Designing a minibinder against an Emiliania huxleyi rhomboid protein

The target is the peptidase S54 rhomboid domain-containing protein from Emiliania huxleyi.

Target sequence: MSELCEAEDDEESDLILPPRFARRIWLVSWLALSSGSAAIANGRRDCAALSVLVLATSLNYWRRPTHGPRRTVDMAAAAGSLIYQVAAVAPFSHCPIAAGAYLASVAAGAGCYARARLLSRRHGDRDSSSWWHVGLHLCGNAGNVLLYDAVGRNLVGWRRR

Starting binder sequence: MFEDLSFEELLELMMKLLKASKDDPKSTIKVVIALQFALNIYMIRRMDEEDEEYYGYDYYYPDGDDGDDSDDEEIQMFMMANLILLYLALKAA

Structure prediction before any mutation:
């Protein structure tokens, strides 16, 4: 990250979050590797690849969060991964309890995201907003671990997707 | 106080837990995932506390890097630990 310059007083105004709060999200992005580990352990190389993609796009964005293409790519990678898992992975776990737990984690994550947006836009509280954004990552990765475990426990006759 | 581990103490604990699980690949994978969560939560809180103490959340421009080389080393070790944990899951699977 470039150092702040007095001549670039506006550099901080380009950031969506102050660097301290963005750092929280940059650090928690590494948790995507827990999803990767669980995906590998349960034979889901497609989900492992998505986990690495989400990590890469998230690190690239949150190292300096501004509006622009890096934000779009990060949001697209995260949304695309979520859509794929909700549409093509969770329904085929053949474990209603695990699919329900995963969908509950998705709902909890959506709640964290909505709270983060509310705090940032309505209250200007970016400190708390970034902690709720960390919560989004915690819920998402915990949900992924549960989902992949359930998929891996489905035995014999299960075909690769 | 119990929970006030230094980063080096956390890494040492992680190594002990990984050693204890090494003979059972299923246990190793569960330990790896648990450690990935613990390491991430720990590091987020640690870096946030250090940033708060050092900068007081003020906007002033720091001299060169934003603390010292020890923060950079810990971040590099954090990144490496995450990648090593992924590798251990791959090897155990």
């Amino acid at each position: 990250m470039s150092e702040l310059c007095e001549a670039e007083d506006d550099e901080e105004s380009d950031l969506i979050l102050p660097p301290r709060f963005a750092r929280r999200i940059w650090l928690v992005s590494w948790l995507a590797l827990s999803s990767g580990s669980a995906a590998i352990a349960n034979g889901r190389r497609d989900c492992a690849a998505l986990s690495v993609l989400v990590l890469a796009t998230s690190l690239n964005y949150w190292r300096r969060p501004t509006h622009g293409p890096r934000r779009t790519v990060d949001m697209a990678a995260a949304a695309g991964s979520l859509i794929y898992q909700v549409a093509a992975v969770a329904p085929f776990s053949h474990c209603p309890i695990a699919a329900g737990a995963y969908l509950a984690s998705v709902a909890a994550g959506a709640g964290c995201y909505a709270r983060a947006r509310l705090l940032s836009r309505r209250h200007g509280d970016r400190d708390s907003s970034s902690w709720w954004h960390v919560g989004l990552h915690l819920c998402g990765n915990a949900g992924n671990v549960l989902l992949y475990d359930a998929v891996g426990r489905n035995l014999v006759g299960w075909r690769r997707r | 106080m119990f929970e006030d581990l230094s980063f080096e103490e956390l890494l040492e604990l992680m190594m002990k837990l990984l050693k204890a699980s090494k003979d059972d690949p299923k246990s190793t994978i569960k330990v790896v995932i648990a450690l990935q969560f613990a390491l991430n939560i720990y590091m987020i809180r640690r870096m946030d506390e250090e940033d708060e103490e050092y900068y007081g959340y003020d906007y002033y421009y720091p001299d060169g890097d934003d603390g010292d080389d020890s923060d950079d080393e810990e971040i590099q070790m954090f990144m490496m630990a995450n990648l090593i944990l992924l590798y251990l899951a791959l090897k155990a699977a």

All structures and binding changes described here come from a computational model, and none has been observed in an experiment.

1. The starting design is the first reference, the best design so far, on which each trial is built. Its Q36, in helix 2, lies against target S34 and hydrogen-bonds to target S37 and the backbone of L33. What does the substitution Q36N do? Prediction: The variant is a much poorer predicted binder, and Q36 stays. N36 touches target L31, L33 and S34 and bonds to the backbone of S34, but makes neither of the original hydrogen bonds. Asparagine has the same amide as glutamine on a chain one carbon shorter, so it probably cannot reach the same partners.

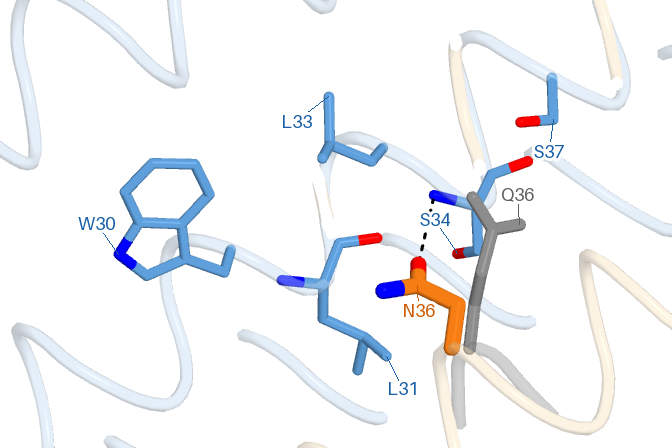
Q36N is shown with target W30, L31, L33, S34 and S37, with the old side chain in gray, the new one in orange and target residues in blue. These views use one predicted model apiece and draw its polar contacts as dashes; only those that persist from model to model count as bonds in the text.

2. Binder A89, in helix 3, rests its methyl group on target S37. How does the design fare with A89F? Prediction: It is expected to be a far weaker binder than the reference, which keeps A89. The variant cannot be placed reliably on the target, so its contacts are unknown. One plausible reason is that helix 3 passes too close to the target here to admit a phenyl ring.

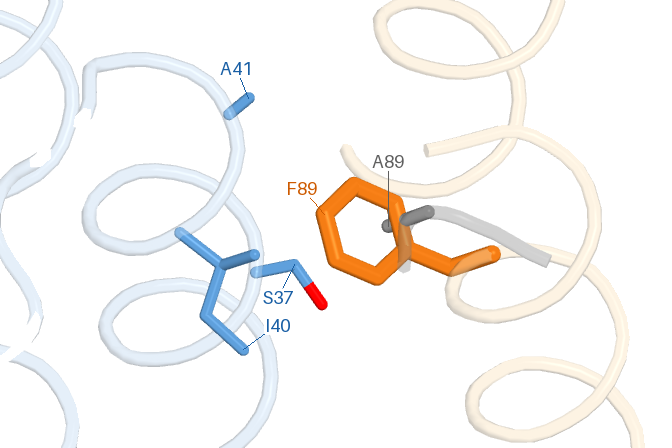
A89F is shown with target S37, I40 and A41.

3. Binder Q36 bonds to target S37 and the L33 backbone, while binder M79, in helix 3, lies against target W26 and W30. What follows when Q36T and M79W are made together? Prediction: The pair gives a much poorer predicted binder and is dropped. No trustworthy arrangement of the complex emerges. Threonine may be too short for glutamine's hydrogen bonds, and a rigid indole may fit between the target's tryptophans less easily than flexible methionine, but the trial cannot separate these possibilities.

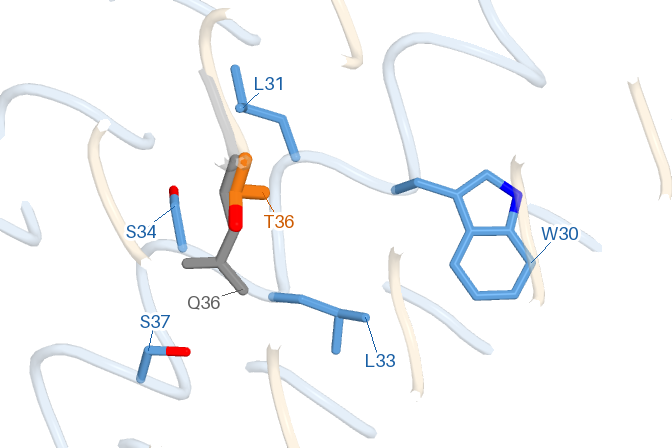
Q36T is shown with target W30, L31, L33, S34 and S37.

4. Binder L83, one turn along helix 3 from M79, also touches target W30. What is the effect of L83F? Prediction: Expected binding is about the same, and the reference retains leucine. F83 meets W30 and finds no additional partner. Either hydrophobic side chain seems able to cover this part of the indole, with no evident advantage in being aromatic.

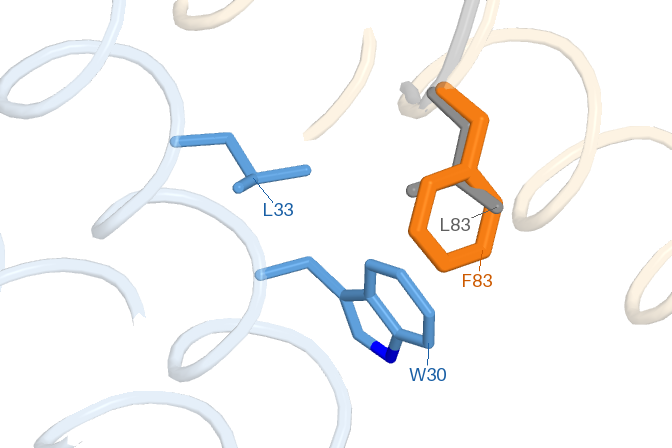
L83F is shown with target W30 and L33.

5. In helix 2, binder F37 sits among target L31, S34, N141 and A142. What happens when F37Y adds a hydroxyl to its ring? Prediction: The variant is a comparable predicted binder and is not carried forward. Y37 lies against target L31, S34 and L138 and hydrogen-bonds to the backbones of L138 and A142, while the N141 contact disappears. A hydroxyl must shed water to enter an interface, and the new bonds may only repay that cost.

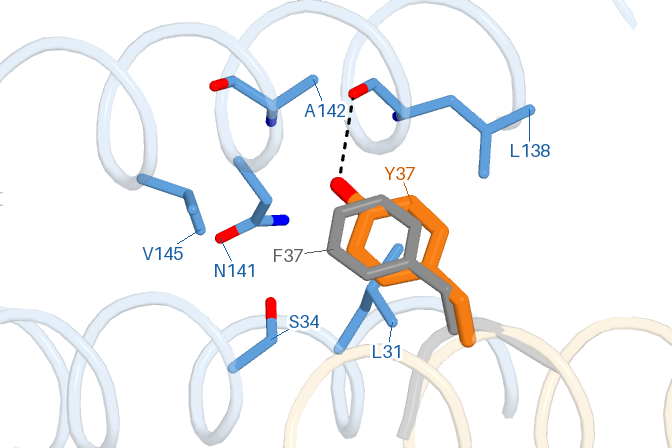
F37Y is shown with target L31, S34, L138, N141, A142 and V145.

6. D66, in a binder loop, forms a salt bridge with target R23. How does D66Y compare with the reference? Prediction: It is expected to be neither a stronger nor a weaker binder, so D66 remains. Y66 has no lasting contact with the target. The salt bridge therefore appears to contribute little, as is common when a charge pair is exposed to water or carried on a mobile loop.

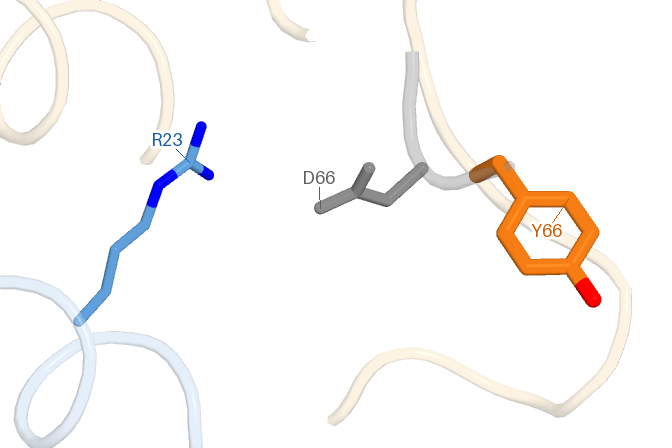
D66Y is shown with target R23.

7. Binder M43, in helix 2, only grazes target L27, and binder D66 pairs with target R23. What comes of combining M43L with D66A? Prediction: A much weaker binder is expected, and neither substitution is kept. L43 still just brushes L27, A66 makes no stable target contact, and binder L86 parts from target S37. These contacts do not readily explain so large a drop, since trial 6 loses the same salt bridge without harm. Leucine's branching or a change in the loop could matter, but neither is tested alone.

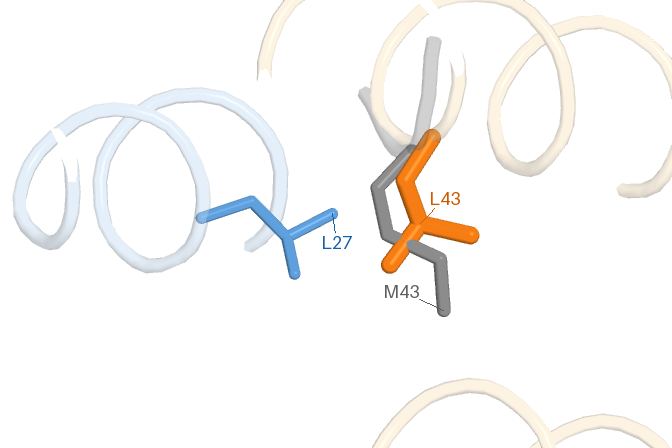
M43L is shown with target L27.

8. Binder F37 occupies the site lined by target L31, S34, N141 and A142. What does F37W do there? Prediction: The variant is a better predicted binder and becomes the reference. W37 keeps the contacts with target L31, N141 and A142, adds L138 and hydrogen-bonds to S34. Elsewhere, binder I33 loses touch with target V145, and binder I44 with target R24. The larger indole probably fills the site more completely than phenylalanine or tyrosine, while its ring NH offers a donor suited to the serine.

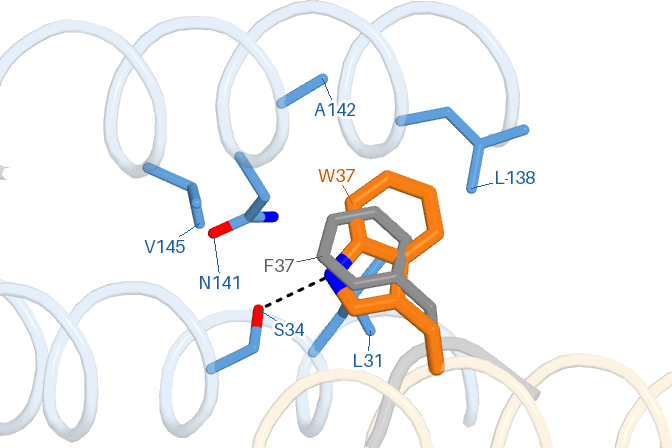
F37W is shown with target L31, S34, L138, N141, A142 and V145.

9. With W37 now beside it, binder Q36 still touches target S34 and bonds to S37 and the L33 backbone. What is the outcome of Q36V? Prediction: This is a far poorer predicted binder, and the reference is unchanged. V36 touches target L31 and S34, and binder N82 gains a contact with target L33. Valine's short, nonpolar side chain cannot form either hydrogen bond. Together with Q36N, this suggests that the position needs both polarity and reach.

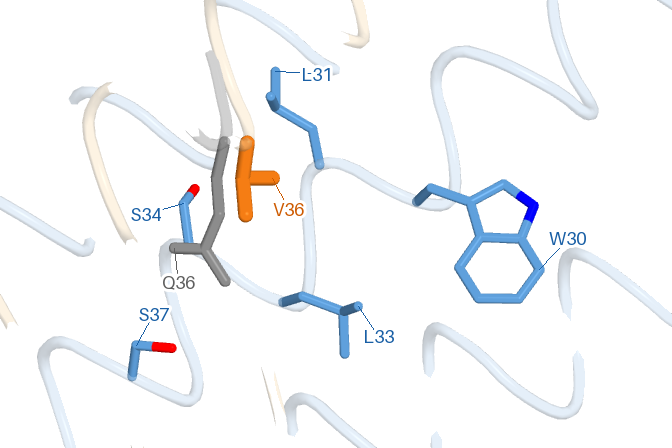
Q36V is shown with target W30, L31, L33, S34 and S37.

10. The ring of binder F78, in helix 3, spans target L27 and W30. How does the design respond to F78M? Prediction: The design is expected to be a weaker binder, so F78 stays. M78 touches W30 but no longer L27. A few contacts form elsewhere, yet binder Q36 and N40 lose their hydrogen bonds to the target backbone at L33 and L27, respectively. A broad, rigid ring may hold the helices in place against the target in a way that flexible methionine does not.

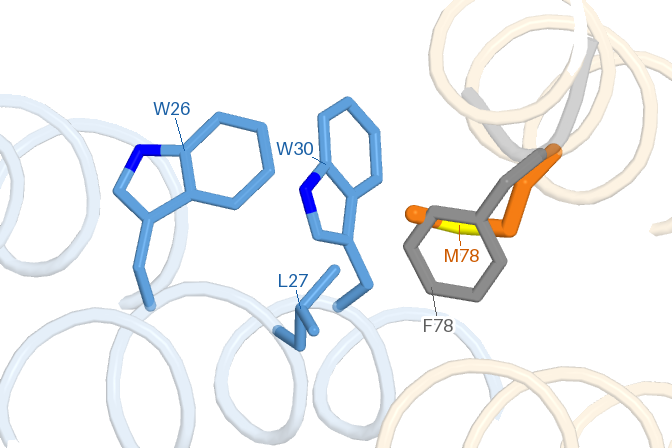
F78M is shown with target W26, L27 and W30.

11. Binder Q36 bonds to target S37 and the L33 backbone. One turn along helix 2, binder N40 touches target L31 and bonds to the L27 backbone. What do Q36H and N40V do together? Prediction: They yield a better predicted binder, and both enter the reference. H36 preserves glutamine's hydrogen bonds and lies against target L33 and S34. V40 gives up the backbone bond and nestles among target V28, W30 and L31. Binder I33 regains target V145, and binder L86 meets target G36. Histidine seems to supply the necessary polar reach, and valine to suit its hydrophobic neighbors, though the gain cannot be assigned to either alone.

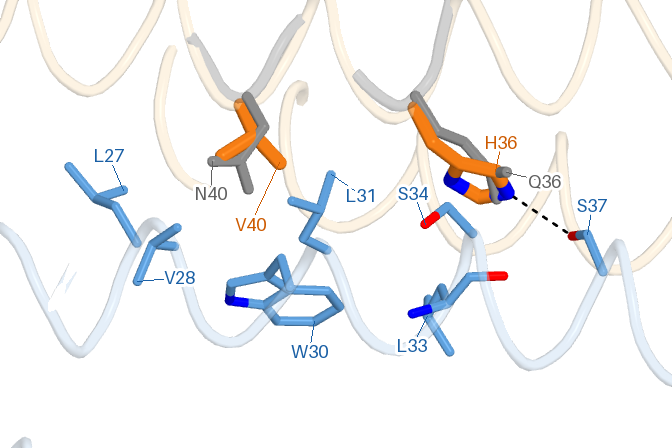
Q36H and N40V are shown with target L27, V28, W30, L31, L33, S34 and S37.

12. Farther along helix 2, binder Y55 leans on target R20. What does Y55W change? Prediction: Modelled binding is essentially unchanged, and tyrosine is retained. W55 has no consistent partner on the target, which suggests that the contact between position 55 and R20 is dispensable.

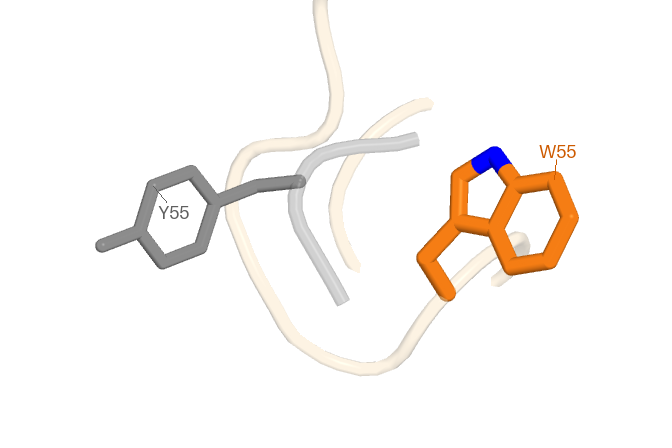
Y55W is shown with the old binder laid onto the new pose and no target residue near enough to draw.

13. Binder F78 lies across target L27 and W30. How does F78Y fare? Prediction: The variant and the reference are similar predicted binders, so F78 is kept. Y78 holds both contacts and adds a hydrogen bond to the backbone of target L27. Set beside F78M, this points to the aromatic ring as the useful feature, with the extra bond perhaps just offsetting the hydroxyl's loss of water.

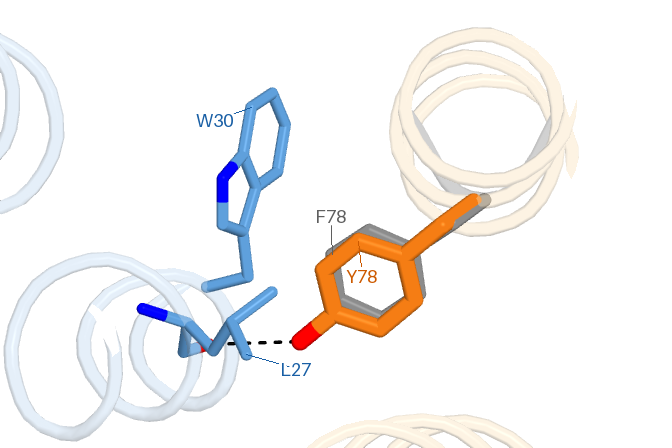
F78Y is shown with target L27 and W30.

14. Binder W37 touches target L31, L138, N141 and A142 and bonds to S34, while binder L85, in helix 3, scarcely reaches target S37. What results from W37T with L85Q? Prediction: The result is expected to be a much weaker binder, and both substitutions are discarded. T37 touches only target L31. Q85 bonds to target S34 and lies against S34 and S37, while binder H36 loses its contacts with target L33 and S34. Binder K30 gains a salt bridge to target D149 but also approaches the like-charged R153. Emptying the indole's site is a likely cause, although Q85 may also disturb H36.

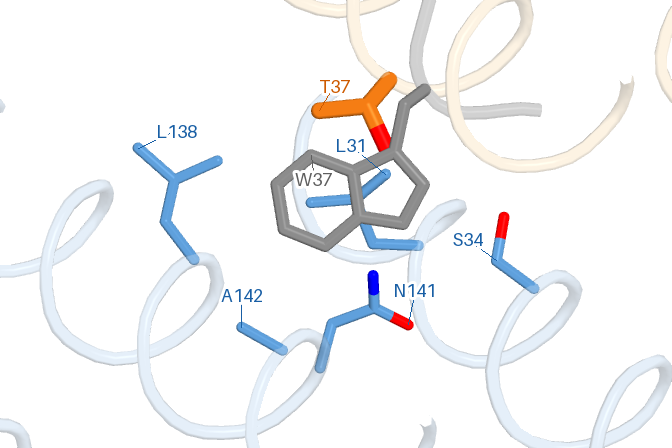
W37T is shown with target L31, S34, L138, N141 and A142.

15. Neither binder K26, in helix 2, nor binder D68, in a loop, has a persistent contact with the target. What is the effect of K26R with D68R? Prediction: The variant is about as good a predicted binder as the reference, which stands. Neither arginine settles on the target, and binder L86 loses its contact with target S37. These positions probably lie too far outside the interface for even the charge reversal to matter much.

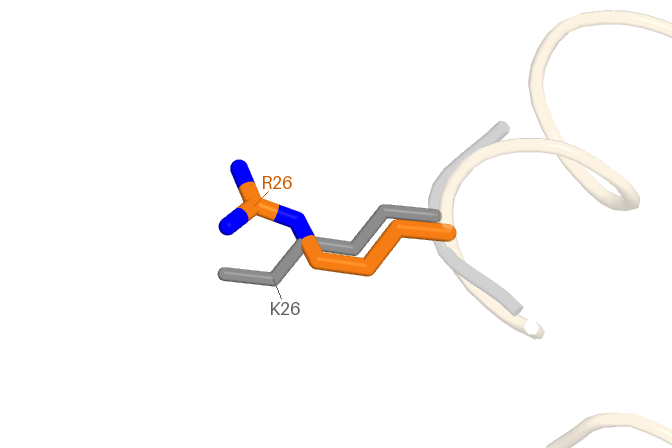
K26R is shown with no target residue near enough to draw.

The best design overall is the one from trial 11, carrying Q36H, F37W and N40V. It is a better predicted binder than the starting design, and its interface is modelled with confidence.

Final binder sequence: MFEDLSFEELLELMMKLLKASKDDPKSTIKVVIALHWALVIYMIRRMDEEDEEYYGYDYYYPDGDDGDDSDDEEIQMFMMANLILLYLALKAA

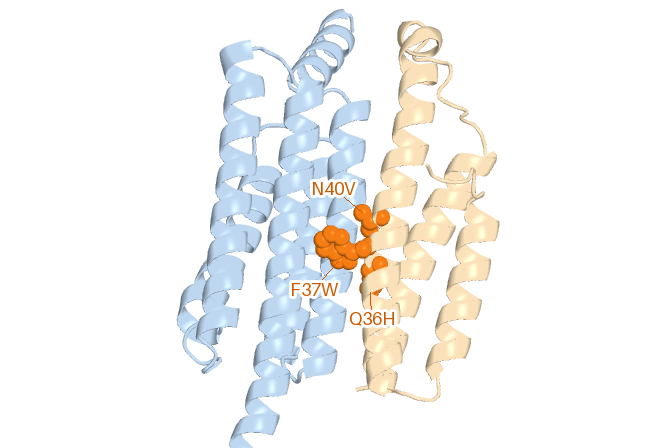
The final complex is shown with the target in pale blue, the binder in pale orange and the side chains that differ from the start as orange spheres.

The predictions favor a binder that lays two largely hydrophobic helices against the target, with polar groups placed to meet target S34 and S37. In helix 2, position 36 does best with histidine or glutamine, which reach target S37 and the L33 backbone. Position 37 favors a large aromatic side chain, with tryptophan the best of those tried. Valine at position 40 suits target V28, W30 and L31, at least alongside H36. In helix 3, position 78 favors an aromatic ring across target L27 and W30, position 83 accepts leucine or phenylalanine, and position 89 probably needs to stay small. Binder I33, I44 and L86 add hydrophobic contacts, and binder D48 and D51 pair with target R24 and R23, though none of these is tested by substitution.

The predictions disfavor short side chains at binder position 36, methionine at 78 and a bulky ring at 89, as well as the combinations Q36T with M79W, M43L with D66A, and W37T with L85Q. They show no clear reward for adding a hydroxyl to the rings at 37 and 78, or for the peripheral changes Y55W, D66Y and K26R with D68R.